# Editing a minibinder against the 14 kDa subunit of rice replication protein A

The binder covered a largely hydrophobic surface on the replication protein A 14 kDa subunit from Oryza. The target's C-terminal helices and neighbouring strands and loops presented phenylalanine, leucine and methionine side chains, interspersed with charged residues. All structures and binding outcomes here were computed, and none was measured in an assay.

Target sequence: MDTSGPAAFVNGEILKMFVGRRVRTVVQAQREEGGLLIGQSTDGHQLTIKGASGAPMSHYVEIIGIAEPNQAIRAEVCTDFGENFDPAPFNGLCKLANGQMKDLFL

Starting binder, 80 residues: MKTYKLTVRKDGKEFEAIVEFEDEESIIQFISFAVSGLLGVPPSKFLVIKAEDGRFTAYPKDPDYDPDDPNEILVIIEEL

Predicted structure:
Amino acid sequence: MDTSGPAAFVNGEILKMFVGRRVRTVVQAQREEGGLLIGQSTDGHQLTIKGASGAPMSHYVEIIGIAEPNQAIRAEVCTDFGENFDPAPFNGLCKLANGQMKDLFL
Amino acid sequence: MKTYKLTVRKDGKEFEAIVEFEDEESIIQFISFAVSGLLGVPPSKFLVIKAEDGRFTAYPKDPDYDPDDPNEILVIIEEL
């Protein structure tokens, strides 16, 4: 697995299109269950992050990892951005990177 | 909330989009994600600056970087 390759920017709406691929997303942590991080995507979907525990509740966490079925990601890298994070610009980036600017980002 | 023009250039291609941001911190956050995604590197490998004319730009910390080379990555955010 090439961990240095680009990761596709995704939100909850488009994550299903990338199953098996490396993705990059931001979630707001909601709870932790048995080593799983449950968070809300920037467009309001519930995501399950495998291999990412210990994130403080209400913090925004960037997840780089491999997309899995059922709105899940197996995390490779997690970065904590704290509570002061604006999800709207990230969600806009996801739309651009998968639409108008896909030739540059995908 | 203000409206900006985003310009992204890579590999001889250039695209523009209209984007909105609440404040300058959001712009820096956005451009850091975008450049990191385009270059495949962490933020420590590039600089984000606000030019005197108000434009936000990001470029690699590589001393051989040539912003005038059409194959170099160029990201600019400027207020409309």

At the start, the binder's first helix lay against target Phe85, Pro89, Leu93 and Phe105, while its first two strands met target Met101 and Leu104. Each variant was made from the current lead, the best design up to that point.

## Phenylalanine 33 to methionine

Changing phenylalanine 33 to methionine left the predicted hold on the target tighter than at the start. On the binder's first helix, Phe33 had touched target Phe9, Val26, Glu62, Phe81, Phe85 and Phe90. Methionine kept only the aromatic cluster of Phe81, Phe85 and Phe90. Its flexible chain may have fitted those rings more easily in this version of the binder. The edit was carried forward.

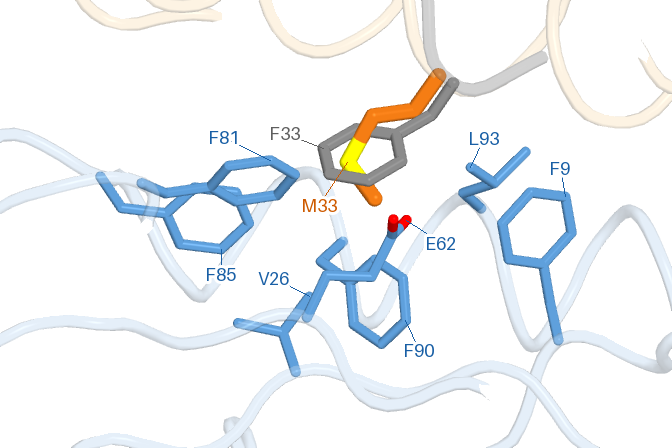
Phenylalanine 33 to methionine near target Phe81, Phe85 and Phe90, with the old side chain gray, the new one orange and target residues blue. Throughout, dashed lines are the polar contacts of just the one model drawn; only those that persist from model to model count as bonds in the text.

## Lysine 10 to aspartate, glutamate 25 to aspartate, serine 36 to leucine

The variant combining lysine 10 to aspartate, glutamate 25 to aspartate and serine 36 to leucine was a far weaker predicted binder than the current lead. It could not be placed reliably on the target. Previously, binder Lys10 on the first strand had touched target Leu104 and hydrogen-bonded to its backbone. On the helix, Ser36 had hydrogen-bonded to target Arg24, while Glu25 had no lasting partner. Losing either bond could have mattered, but the edits were not separated, and all were dropped.

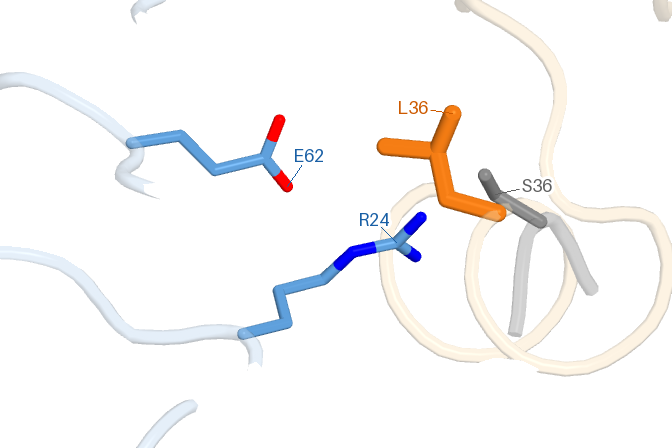
Serine 36 to leucine near target Arg24 and Glu62.

## Serine 26 to tyrosine

With serine 26 changed to tyrosine, the modelled hold loosened greatly. Ser26, early in the binder's first helix, had hydrogen-bonded to target Asp86. Tyrosine bonded to target Asn84 instead and lay along Asn84, Phe85 and Asp86. Binder Glu25 and Gln29 also gained bonds to Asn84, but Gln29 stopped resting against Asp86, and binder Ala34 lost target Phe105. The bulky ring may have shifted the helix into a poorer position despite the new bonds. Serine stayed.

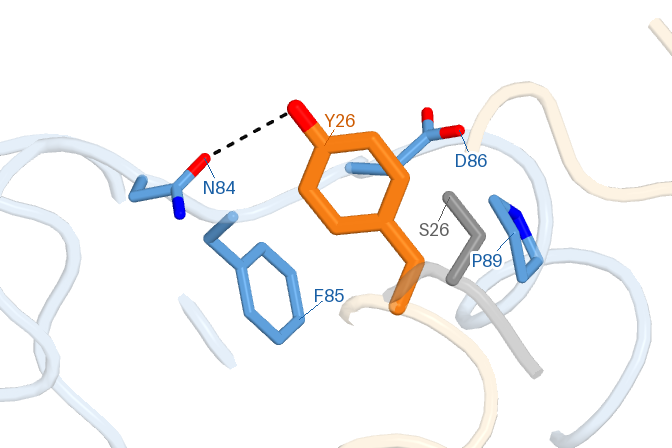
Serine 26 to tyrosine near target Asn84, Phe85 and Asp86.

## Serine 36 to tryptophan

For the binder carrying serine 36 to tryptophan, predicted association was strongly disfavored relative to the current lead. No dependable bound arrangement emerged. The edit removed the hydroxyl that had bonded to target Arg24 and introduced a large indole, suggesting that this helix position suited a small polar group. The edit was discarded.

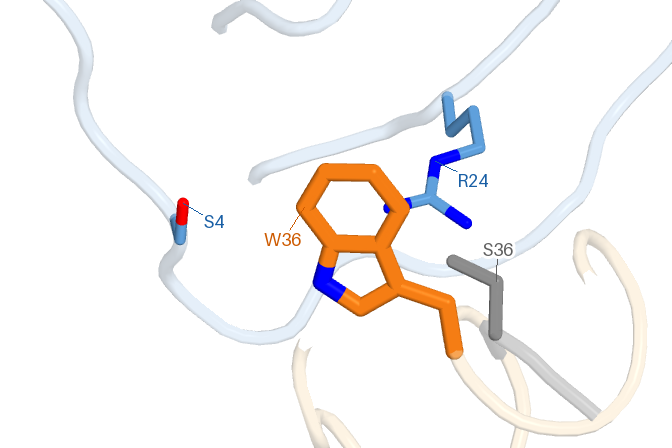
Serine 36 to tryptophan near target Ser4 and Arg24.

## Phenylalanine 30 to valine

Grafting phenylalanine 30 to valine onto the current lead sharply loosened its computed grip. From the binder's first helix, Phe30 had spanned Pro89 and Leu93, a turn apart on a target helix. Valine reached only Pro89, probably leaving a hydrophobic gap. A new contact between binder Met33 and target Phe9 did not compensate, and phenylalanine was retained.

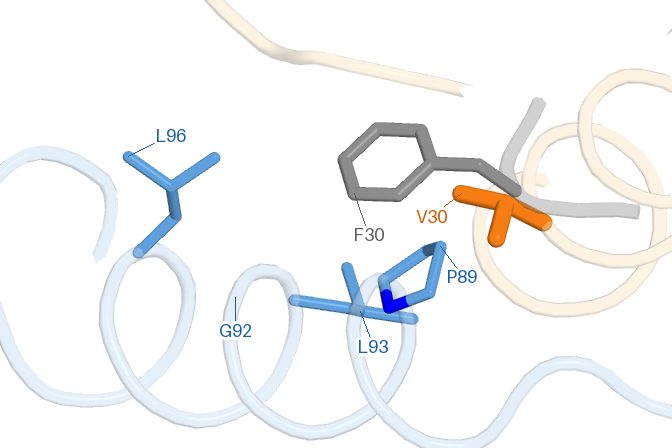
Phenylalanine 30 to valine near target Pro89, Leu93 and Leu96.

## Phenylalanine 15 to methionine, serine 36 to phenylalanine, leucine 38 to lysine

Bearing phenylalanine 15 to methionine, serine 36 to phenylalanine and leucine 38 to lysine, the binder was predicted to bind far less strongly. Its position on the target became uncertain. In the current lead, Phe15 had rested on target Met101 and Leu104, and Leu38 on target Leu104 and Phe105. Placing a charge against that greasy patch was plausibly costly, as was losing the serine's bond to target Arg24, although no single edit could be blamed. None was kept.

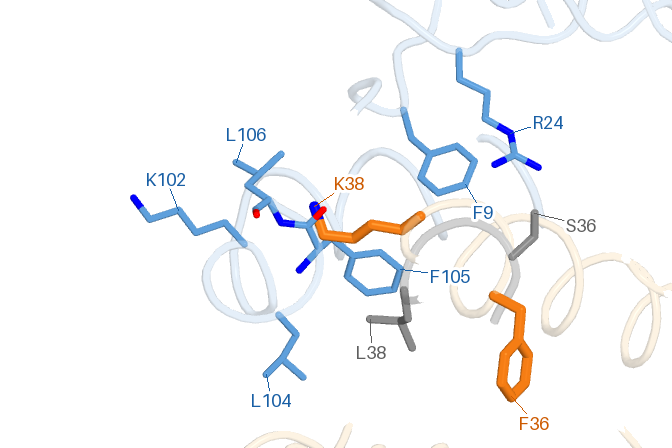
Leucine 38 to lysine and serine 36 to phenylalanine, overlaid on the earlier design's pose, near target Arg24, Leu104 and Phe105.

## Glutamine 29 to isoleucine

Changing glutamine 29 to isoleucine left the predicted hold looser than the current lead's. On the binder's first helix, Gln29 had lain against target Phe85 and Asp86 and hydrogen-bonded to the Asp86 backbone. Isoleucine kept only Phe85. Its side chain cannot form hydrogen bonds, which probably explained the loss. Glutamine stayed.

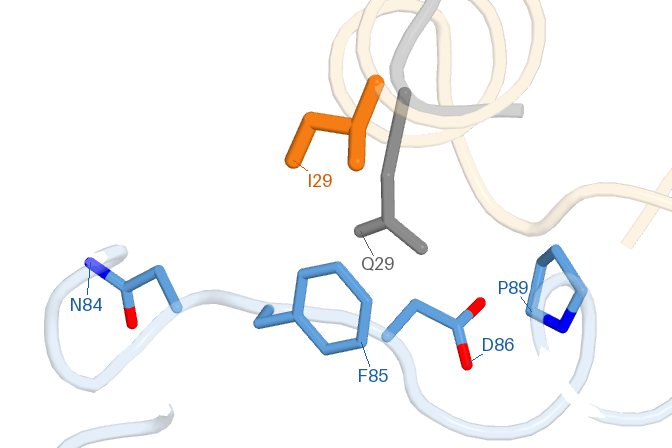
Glutamine 29 to isoleucine near target Phe85 and Asp86.

## Phenylalanine 15 to lysine

The phenylalanine 15 to lysine variant was a stronger predicted binder than the current lead. On the binder's second strand, lysine preserved the ring's contacts with target Met101 and Leu104, adding a hydrogen bond to the target Gln100 backbone and a salt bridge with target Asp103. Its hydrocarbon stem apparently stood in for the ring while its charged tip reached polar partners. Although binder Ala17 lost touch with target Leu96, this variant became the current lead.

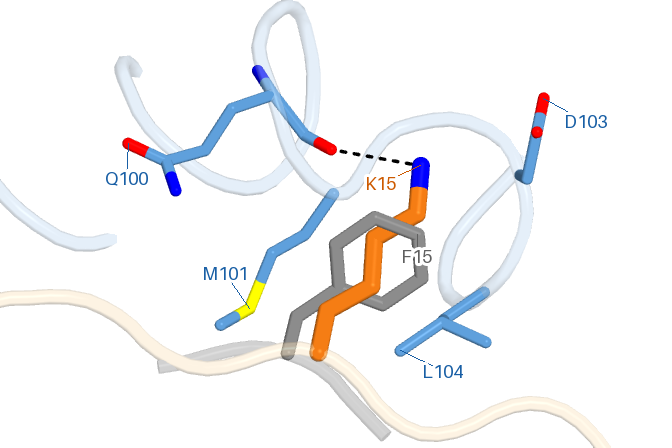
Phenylalanine 15 to lysine near target Gln100, Met101, Asp103 and Leu104.

## Proline 43 to valine

With proline 43 changed to valine, the modelled hold loosened. Neither residue made lasting contact with the target from this binder loop, so contacts did not explain the result. Removing proline's backbone constraint may have altered the loop. The edit was set aside.

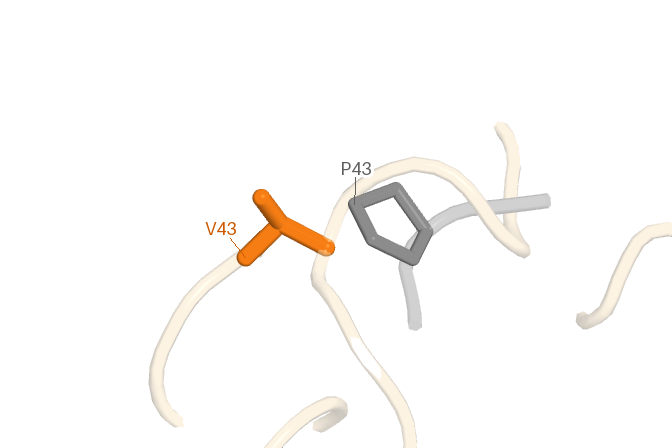
Proline 43 to valine, with no target residue close enough to draw.

## Alanine 34 to lysine

For the binder carrying alanine 34 to lysine, computed association was heavily disfavored relative to the current lead. No trustworthy complex was obtained. The methyl group of binder Ala34, on the first helix, had sat against target Phe105. A long, charged side chain probably could not be accommodated in that nonpolar space, and alanine was retained.

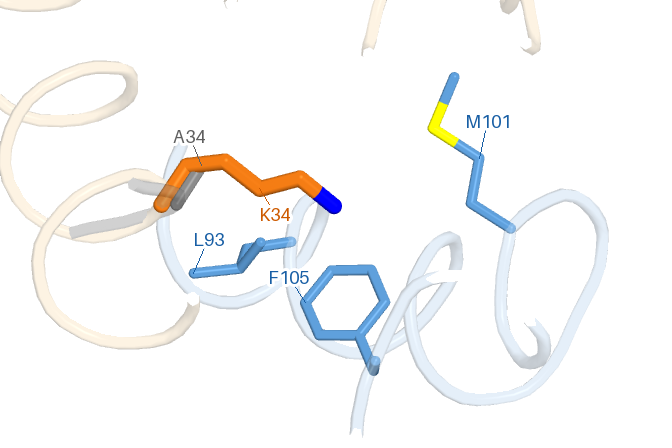
Alanine 34 to lysine near target Leu93, Met101 and Phe105.

## Glutamate 14 to valine, methionine 33 to phenylalanine, proline 43 to valine

Grafting glutamate 14 to valine, methionine 33 to phenylalanine and proline 43 to valine onto the current lead improved its predicted grip. Binder position 14, on the second strand, had no persistent partner before or after. Phe33 regained target Phe9, Val26 and Glu62 while keeping the aromatic cluster.

This time the binder's loop engaged. Val43 touched target Phe81 and made a backbone hydrogen bond to target Glu62, the Val41 backbone bonded to target Arg24, and Pro42 met target Ile64. Since Val43 alone had hurt and methionine had earlier outperformed Phe33, the edits may have cooperated, though Val14 could also have contributed. All three were carried forward.

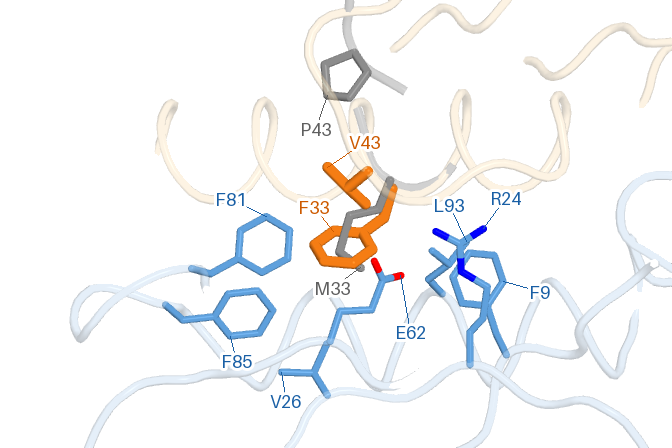
Methionine 33 to phenylalanine and proline 43 to valine near target Val26, Glu62, Phe81 and Phe85.

## Aspartate 23 to serine

Bearing aspartate 23 to serine, the binder was predicted to bind with about the same strength. This binder loop position made no consistent target contact in either form. A hydrogen bond appeared between binder Glu25 and target Asn84 without evident benefit, and the current lead was unchanged.

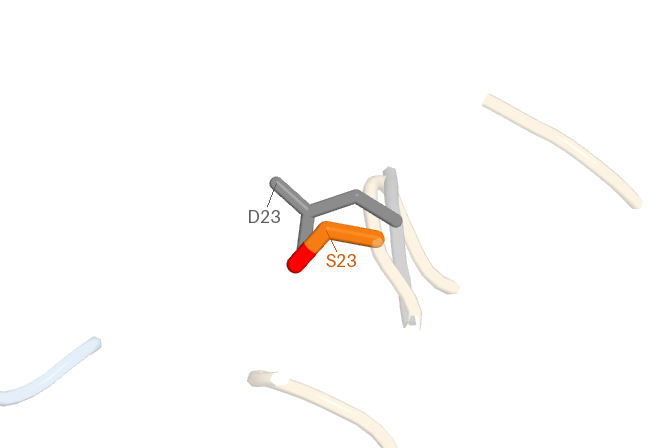
Aspartate 23 to serine, with no target residue near enough to show.

## Valine 35 to alanine

Changing valine 35 to alanine left the computed hold tighter than the current lead's. Neither residue at this position on the binder's first helix steadily touched the target. Elsewhere, binder Phe33 lost target Glu62, Val41 lost its bond to target Arg24, and Pro42 left target Ile64. The contacts did not explain the gain, though a smaller side chain might have eased packing within the binder. The edit was kept.

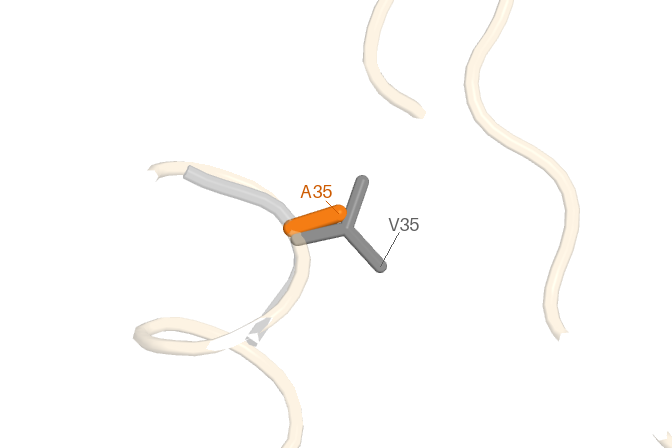
Valine 35 to alanine, with no target residue within drawing range.

## Valine 43 to proline

The valine 43 to proline variant was a weaker predicted binder than the current lead. The binder's loop lost its contact with target Phe81, although binder Phe33 picked up target Phe9. Taken with the earlier single edit in the opposite direction, this suggested that valine helped only when the surrounding sequence let it reach Phe81. Valine stayed.

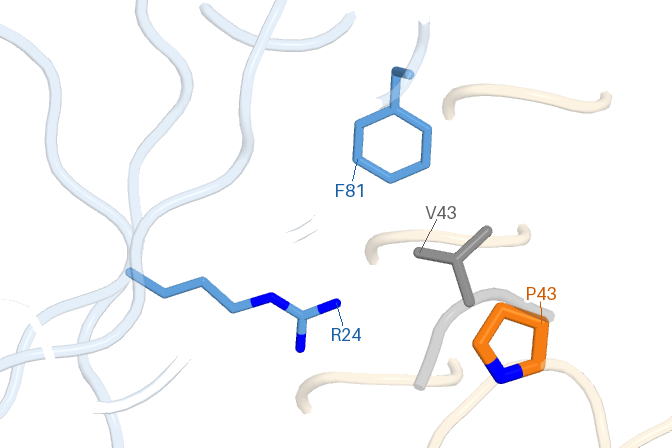
Valine 43 to proline near target Arg24 and Phe81.

## Phenylalanine 30 to isoleucine

With phenylalanine 30 changed to isoleucine, the predicted hold loosened. In the current lead, Phe30 covered target Pro89, Leu93 and Leu96, and isoleucine exchanged Leu96 for target Phe90. Binder Ala17 and Phe21 gained target Leu96 and Pro89 respectively, while binder Gln29 no longer leaned on target Asp86. Isoleucine cost less than valine had, perhaps because it still reached Leu93, but neither matched the ring. The edit was dropped.

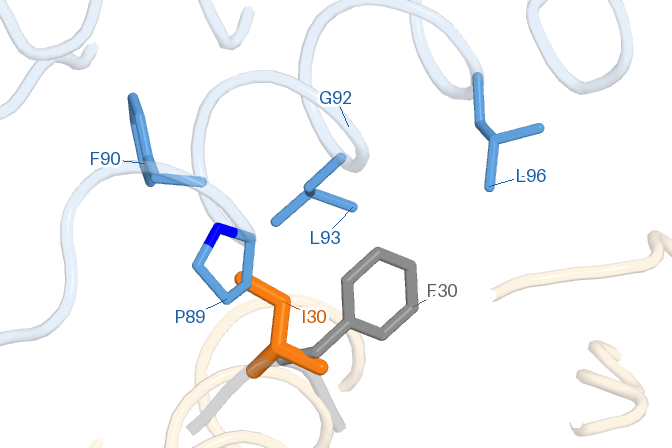
Phenylalanine 30 to isoleucine near target Pro89, Phe90, Leu93 and Leu96.

## Glutamine 29 to asparagine

For the binder carrying glutamine 29 to asparagine, modelled association was strongly disfavored relative to the current lead. Asparagine kept target Phe85 but lost both the packing and the backbone hydrogen bond at target Asp86. Binder Val43 also lost target Phe81. An amide one methylene shorter apparently could not span the distance, so glutamine was retained.

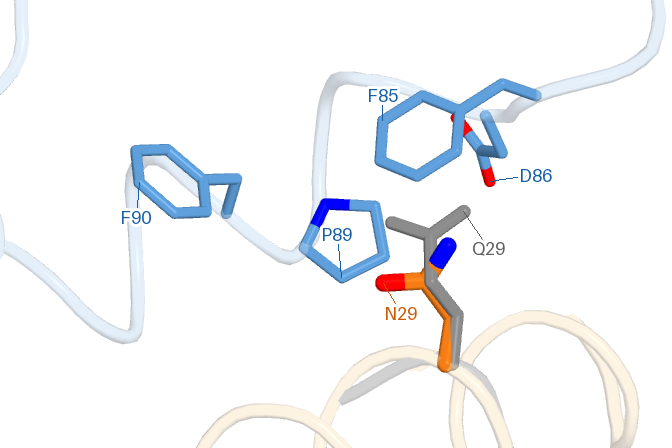
Glutamine 29 to asparagine near target Phe85 and Asp86.

## The final design and what the target wants

The best design was the valine 35 to alanine variant, which also carried glutamate 14 to valine, phenylalanine 15 to lysine and proline 43 to valine. Position 33 had returned to phenylalanine. Its predicted binding was far better than the starting design's.

Final binder: MKTYKLTVRKDGKVKEAIVEFEDEESIIQFISFAASGLLGVPVSKFLVIKAEDGRFTAYPKDPDYDPDDPNEILVIIEEL

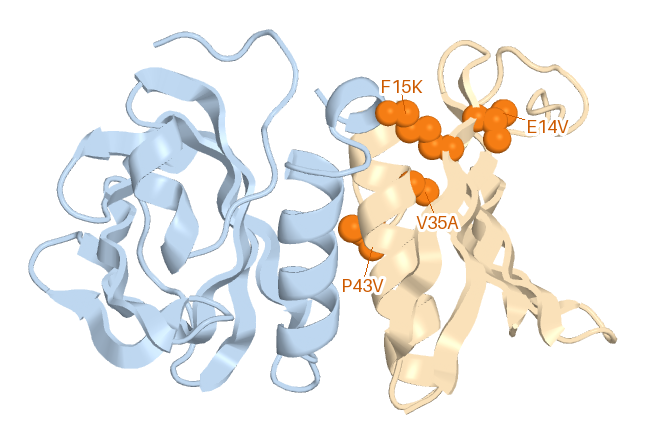
The final complex, with the target pale blue, the binder pale orange and side chains that differ from the start as orange spheres.

The predictions favored a hydrophobic face on the binder's first helix: an aromatic ring at 30 across target Pro89, Leu93 and Leu96, phenylalanine or methionine at 33 against target Phe81, Phe85 and Phe90, and a small alanine at 34 against target Phe105. Binder Leu38 covered target Leu104 and Phe105, but was never edited alone.

Around that face, they favored polar groups of suitable length: Ser26 and Gln29 for target Asp86, Ser36 for target Arg24, and Lys15 lying across target Met101 and Leu104 to reach Gln100 and Asp103. Binder Ala35 was preferred without direct contact, and Val43 only where it reached target Phe81. The changes predicted to be worth avoiding were bulk at binder positions 26 and 36, a long charged side chain at 34, smaller branched residues at 30, and a shorter or nonpolar side chain at 29.